The target is a Sen15 domain-containing protein from Clupeocephala, a group of bony fishes, and is named for a subunit of the tRNA-splicing endonuclease. The site combines a run of β-strands, neighbouring loops and helices, and an arginine-rich C-terminal tail.

Target sequence: MDEENRASSNWITQHPVYQDMLNLGVDDRAQVYGAFLVFLDLTEVRRWTGVAAVPCPELRAVLLEGREKEGEEVQVVYPLPAHRSVRHRELRCIVGRGNPALLCAVASDSTLVYQRLSDGLVTPDPPVDITDLGRRQHRKRRLRT

Starting minibinder, 75 residues: SIYMAFLLFFLRKLGVEEAYIYEEDENEDEYSATYYVQYYDEDGEYVQVTVEVELDEETYKRFEDEEVLRRVLND

Predicted structure:
Amino acid sequence: MDEENRASSNWITQHPVYQDMLNLGVDDRAQVYGAFLVFLDLTEVRRWTGVAAVPCPELRAVLLEGREKEGEEVQVVYPLPAHRSVRHRELRCIVGRGNPALLCAVASDSTLVYQRLSDGLVTPDPPVDITDLGRRQHRKRRLRT
Amino acid sequence: SIYMAFLLFFLRKLGVEEAYIYEEDENEDEYSATYYVQYYDEDGEYVQVTVEVELDEETYKRFEDEEVLRRVLND
């Protein structure tokens, strides 16, 4: 087994976990590469246990599942490269699985940012109150991407 | 702030061009911020979401370097 060729920048392509991810049949290599970087972060930096890669056909992506600590609930992590967009209903698919869900943005320089999404995705009250009373507060920051 | 920059990054990935923050809470002791955000989704439905941006200490310190932050935001 030559999975530990750490002396070169190609050690990732030789890593058995990375090769296993490629064999899951997800065509988006940037997403698979990002998933591997997130796998390393979860296992080596955050010390999660039982981290496994699983294919998600609905997202055409590799997801990661694992436990933050042994004995805790399984969490789902969605690695998402910086240049890839995702639809809101696709994110609801992940959140709707019943496990805590994290999105991990993967920048081109390998920087990882985890974002937890909560089930506040349904608005019970329309913006009328925001416009009338809390206009200054709620319109405090208009964001443009 | 660093957290706001990543919120904007997240919204861009969802294809949200304009949004409004009506409440925000930052927790400096835990390197996190929570934003209560409103926008219209890809189907035109009005959405209110809670987004928590979570960094660890090492990642936060890296992003205090504005060049690193700028590079990530320009991906």

All structures and outcomes here are computed predictions, untested by experiment. Each design is compared with the reference, the best design so far, which is initially the starting sequence. Mutated positions always belong to the binder.

With F to L at position 9 and E to Y at position 18, the binder likely ranks below the reference. Helical F9 normally rests against target A82, while strand residue E18 forms a salt bridge with target R142. Leucine offers less surface and tyrosine lacks the charge, but the design has no reliable pose to show which matters.

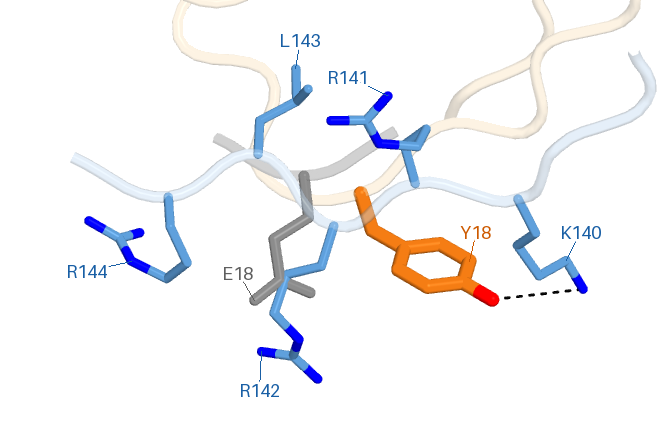
E to Y at position 18, with the old side chain in gray, the new in orange, and target K140 to R144 in blue. The close-ups each come from a single predicted structure, whose polar contacts are dashed; some don't hold up in repeat predictions, and the text doesn't count them.

The design with F to I at position 9 and R to M at position 12 has lower predicted affinity than the reference. The original residues touch target A82 and T145, respectively, and the new contacts are uncertain. Losing the F9 ring again accompanies a decline, which suggests it is useful, although neither design isolates it.

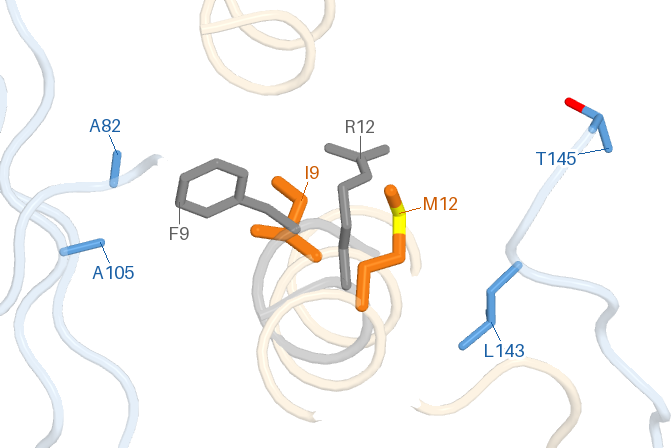
R to M at position 12 and F to I at position 9, with target A82, A105, L143 and T145.

Mutating K to G at position 13 and I to H at position 21 yields a binder expected to grip less firmly than the reference. K13 hydrogen-bonds to the target backbone at P81, A82, R84 and V86, while I21 pairs with target R141 and leans on L143. The design cannot be placed with confidence, but glycine removes a side chain and may loosen the helix, and histidine is a more polar neighbour for leucine.

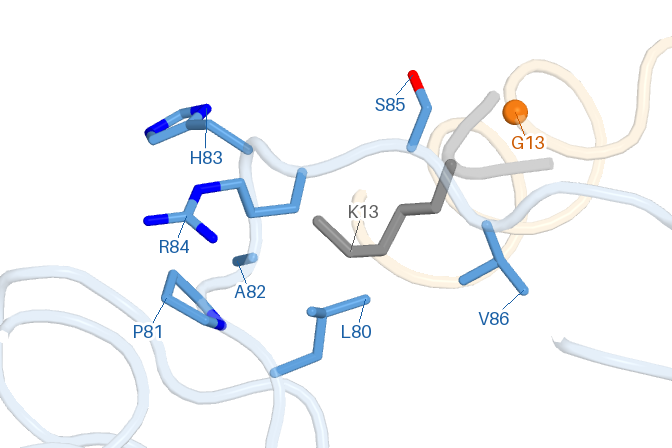
K to G at position 13, beside target L80 to V86.

With L to G at position 14 and E to N at position 52, the binder likely falls below the reference, and its placement is unclear. L14 makes hydrophobic contact with target V86 and L91, which glycine cannot reproduce. E52 bonds to target R116 backbone to backbone, as asparagine could in principle, so the missing leucine is the more plausible cause.

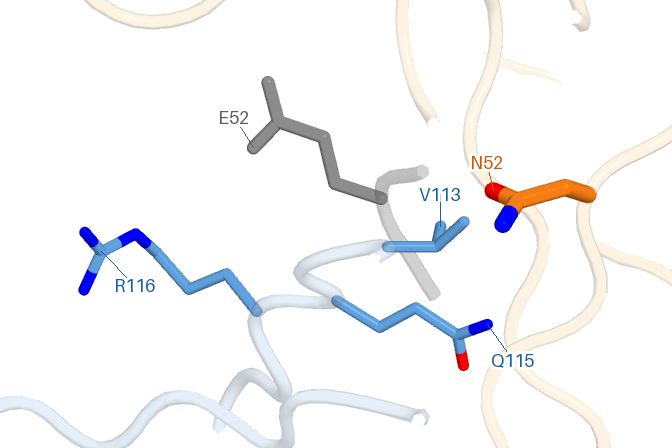
E to N at position 52, laid onto the earlier pose, with target V113, Q115 and R116.

For Y to F at position 22 and D to K at position 75, predicted affinity is lower than the reference's. Y22 only grazes target H138, whereas D75 hydrogen-bonds to target S108. Lysine's side chain cannot accept hydrogen bonds as aspartate's does, though without a dependable pose this explanation is tentative.

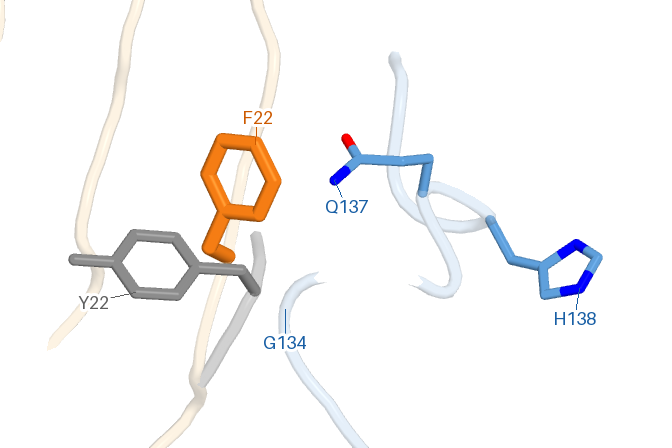
Y to F at position 22, with target G134, Q137 and H138.

Changing M to D at position 4 and A to I at position 19 gives a binder predicted to hold about as firmly as the reference. Position 4 trades packing against target R141 and L143 for a salt bridge to R141. I19 keeps the backbone bond to target L143 and adds side-chain contact with it. Gains and losses may cancel, and neither mutation is kept.

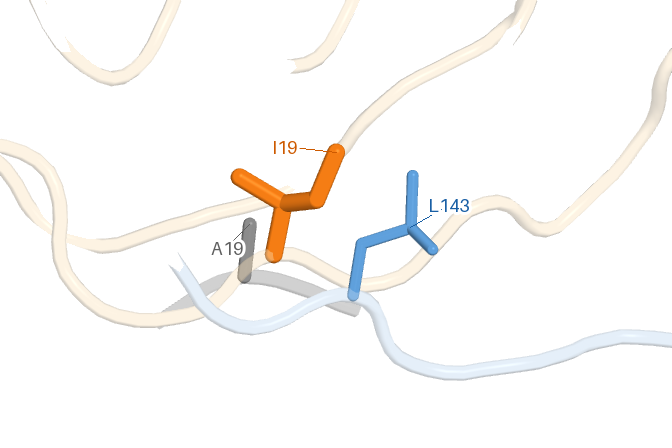
A to I at position 19, beside target L143.

With V to H at position 49 and F to Y at position 63, the binder likely ranks alongside the reference. H49 lies against target G120 and L121, where valine only brushes G120. Y63 retains contact with target T111 and adds a hydrogen bond to D109. Elsewhere, binder V51 leaves target L117 and binder E54 loses its salt bridge to target R116, perhaps offsetting the additions. The reference stands.

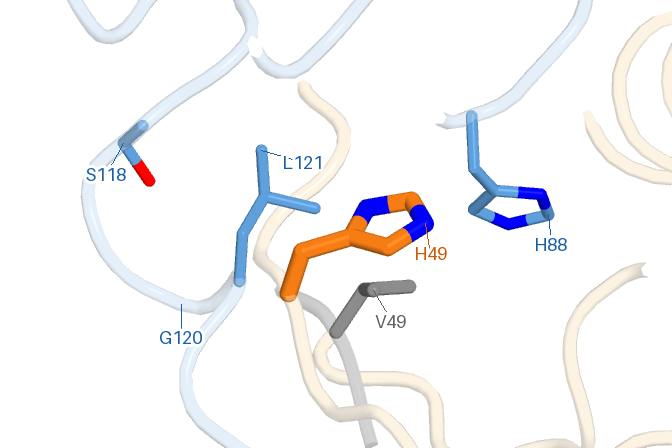
V to H at position 49, with target H88, S118, G120 and L121.

The design carrying A to P at position 19 and E to R at position 24 has lower computed affinity than the reference. No trustworthy pose emerges, but both mutations could hurt. Proline lacks an amide hydrogen and may disrupt backbone pairing with target L143, while arginine reverses the charge that pairs with target R141.

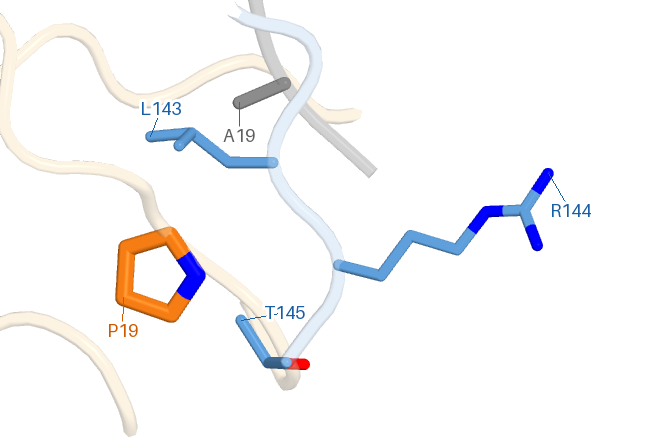
A to P at position 19, laid onto the earlier pose, with target L143, R144 and T145.

Mutating Y to S at position 46 and T to H at position 50 yields a looser predicted grip than the reference's. Y46 sits against target T123, and T50 skims target R116, L117 and S118. Serine gives up the ring and histidine favors strands less than threonine does, but the new interface is too uncertain to explain the result.

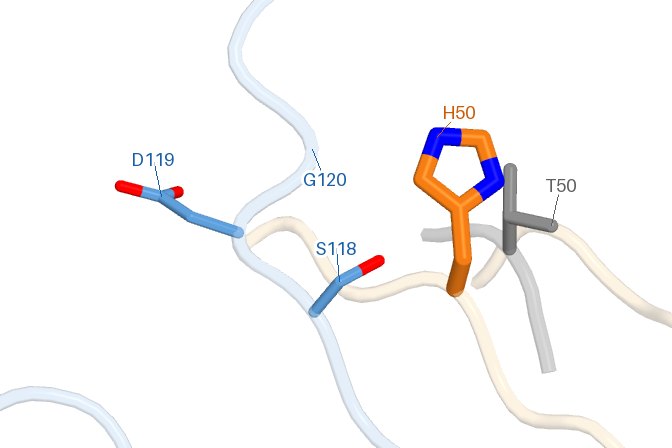
T to H at position 50, with target S118, D119 and G120.

With Y to T at position 39 and E to A at position 42, the binder likely ranks beneath the reference. Both original residues touch and hydrogen-bond to target H88, and E42 also forms a salt bridge with target R89. The shorter replacements probably cannot reach these partners, although their arrangement is unresolved.

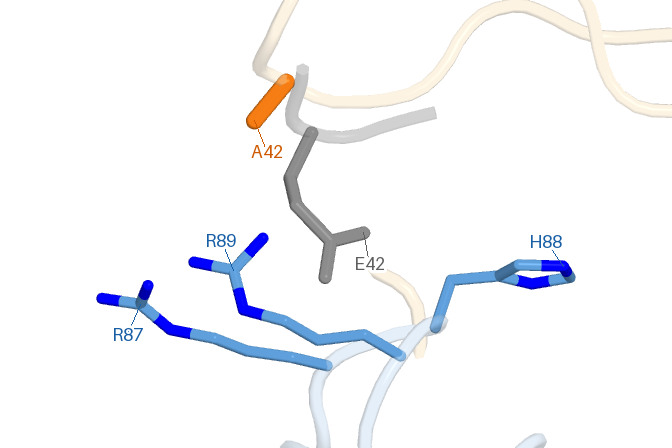
E to A at position 42, laid onto the earlier pose, with target R87, H88 and R89.

For Q to S at position 48 and E to D at position 54, modelled affinity is lower than the reference's. Q48 contacts target T123, while E54 pairs with the backbone of target Y114 and the charge of R116. The binding geometry is uncertain, but both mutations preserve charge and shorten the side chain, so lost reach or aspartate's poor fit in strands may contribute.

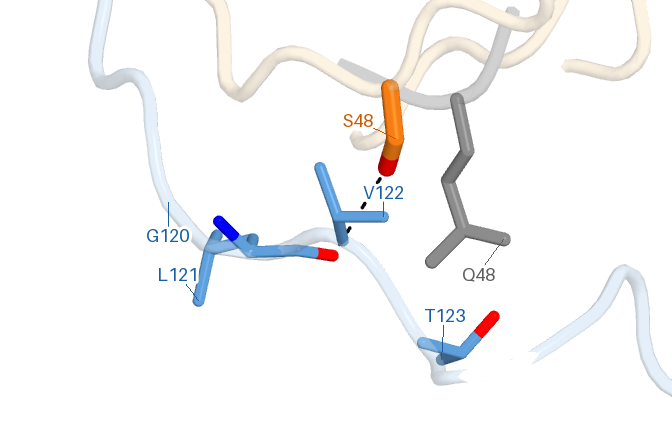
Q to S at position 48, beside target G120 to T123.

Changing L to I at position 8 and R to E at position 71 gives a binder expected to hold less tightly than the reference. L8 meets target L143, and R71 forms a salt bridge with target D109. Isoleucine suits helices less well and glutamate could repel that aspartate, but there is no firm pose to support either explanation.

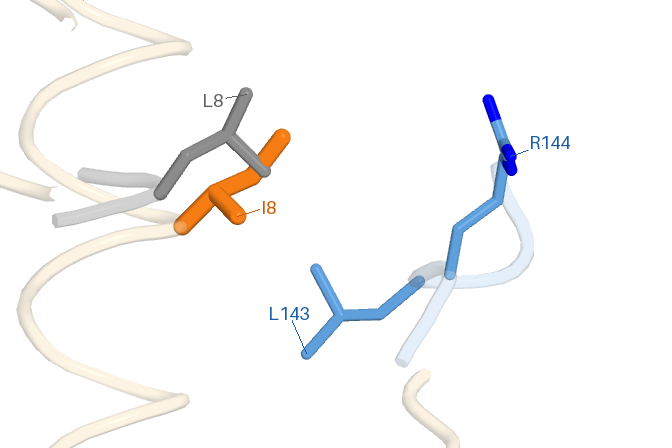
L to I at position 8, with target L143 and R144.

With E to I at position 54 and D to Q at position 75, the binder likely ranks far above the reference. I54 keeps the backbone bond to target Y114 and replaces the R116 salt bridge with packing against both residues. Isoleucine favors strands and can lie along an aromatic ring or arginine's hydrocarbon stem. The longer Q75 preserves the hydrogen bonds to target S108 while also reaching A82, H83 and A107. Added packing with hydrogen bonds intact plausibly explains the gain, though neither mutation can take sole credit. This design becomes the reference.

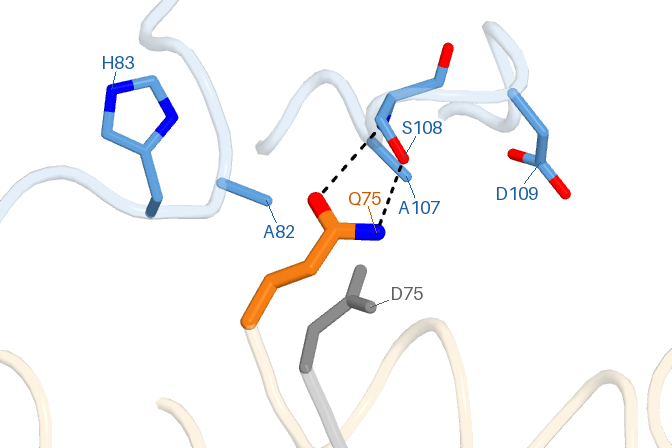
D to Q at position 75, with target A82, H83, A107, S108 and D109.

The design adding F to L at position 6 and V to M at position 49 has higher predicted affinity than the reference. L6 still touches target V113, though its backbone no longer bonds to Q115. Where valine meets target G120, the long, flexible methionine reaches hydrophobic L91, a plausible benefit. Binder K13, Y22 and V51 also gain contacts with target H83, H138 and Q115, respectively, while binder I54 loses its packing against target Y114. Both mutations pass into the new reference.

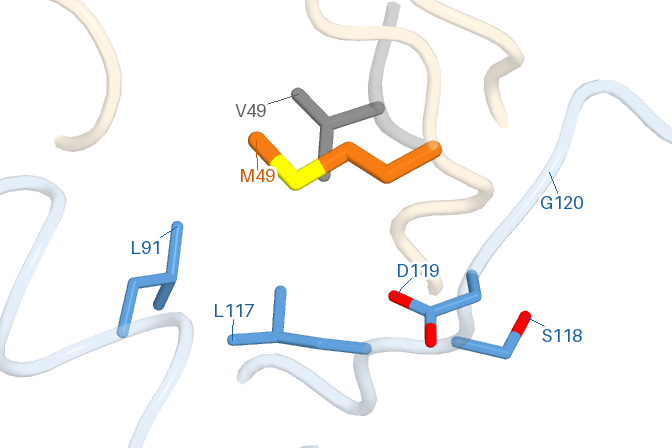
V to M at position 49, with target L91 and L117 to G120.

Mutating L to D at position 14 and T to I at position 50 yields a binder predicted to grip far less firmly than the reference. L14 nestles among target V86, H88 and L91, whereas aspartate retains only V86, adding a hydrogen bond to its backbone. I50 preserves the backbone pairing with target S118. A short, charged side chain in a largely hydrophobic patch seems the likelier problem, though position 50 may contribute.

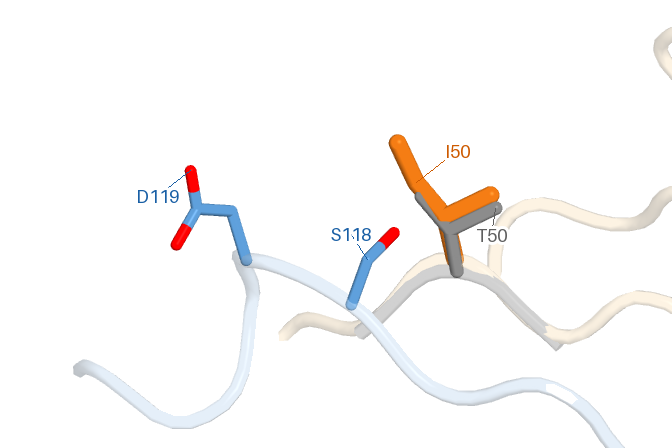
T to I at position 50, with the old binder laid onto the new pose beside target S118 and D119.

With L to R at position 14 and E to R at position 52, the binder likely ranks level with the reference. R14 maintains contact with target V86 and L91 and hydrogen-bonds to Q115, so its long stem may stand in for leucine as glycine and aspartate cannot. R52 keeps the backbone bond to target R116 but replaces a salt bridge with neighbouring positive charges. These effects may balance, and neither mutation is adopted.

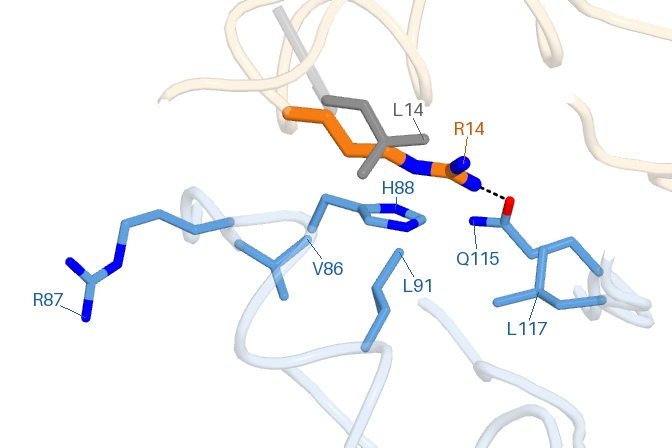
L to R at position 14, with target V86, H88, L91, Q115 and L117.

For K to W at position 13 and R to S at position 62, expected affinity is lower than the reference's. Tryptophan exchanges lysine's contact with target H83 for broad packing against L80, A82, V86, L103 and A105, and hydrogen-bonds to the loop backbone. Serine loses arginine's salt bridge to target D109 and hydrogen bond to T111. Binder F9 and Q75 also separate from target A82 and H83, respectively. The losses apparently outweigh the new packing, and the reference stays.

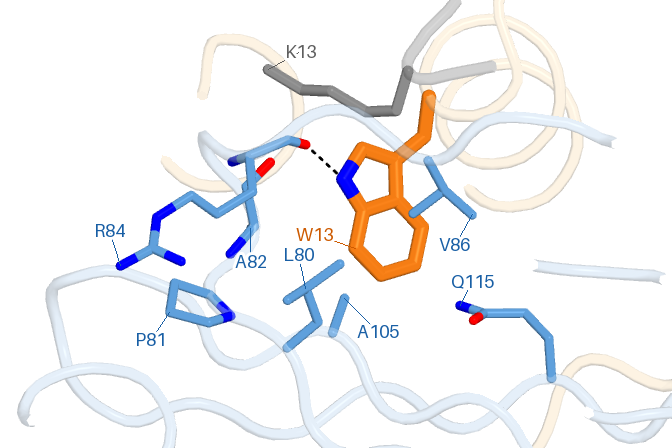
K to W at position 13, with target L80, A82, R84, V86 and A105.

The best design overall combines F to L at position 6, V to M at position 49, E to I at position 54 and D to Q at position 75. It is predicted to bind far better than the start, with a confidently modelled interface.

Its sequence: SIYMALLLFFLRKLGVEEAYIYEEDENEDEYSATYYVQYYDEDGEYVQMTVEVILDEETYKRFEDEEVLRRVLNQ

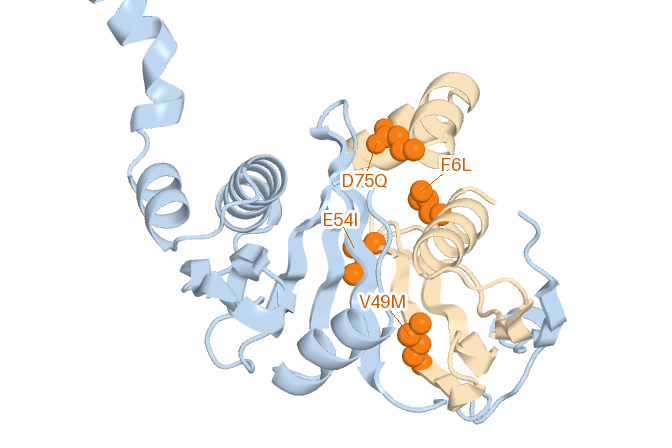
The final complex, with the target in pale blue, the binder in pale orange and the side chains that differ from the start as orange spheres.

The predictions favor a binder strand whose positions 48, 50, 52 and 54 pair with the target backbone at G120, S118, R116 and Y114. Around it, they favor hydrophobic side chains: I54 against target R116, M49 against L91, F10 and V51 against Q115 and L117, and L6, L55 and F63 against V113. Binder position 14 appears to need a leucine-sized or longer carbon chain to cover target V86 and L91.

At the edges, the preferred design places binder F9 at target A82, K13 along the H83 to V86 loop, Q75 at S108, and Y39 and E42 at H88. Binder E18 and R62 supply opposite charges to target R142 and D109. Because the mutations come in pairs, the cautions are inferences: avoid glycine in the contact helix, aspartate at position 14, proline in the strand beside the target's tail, and shortening side chains that reach polar partners.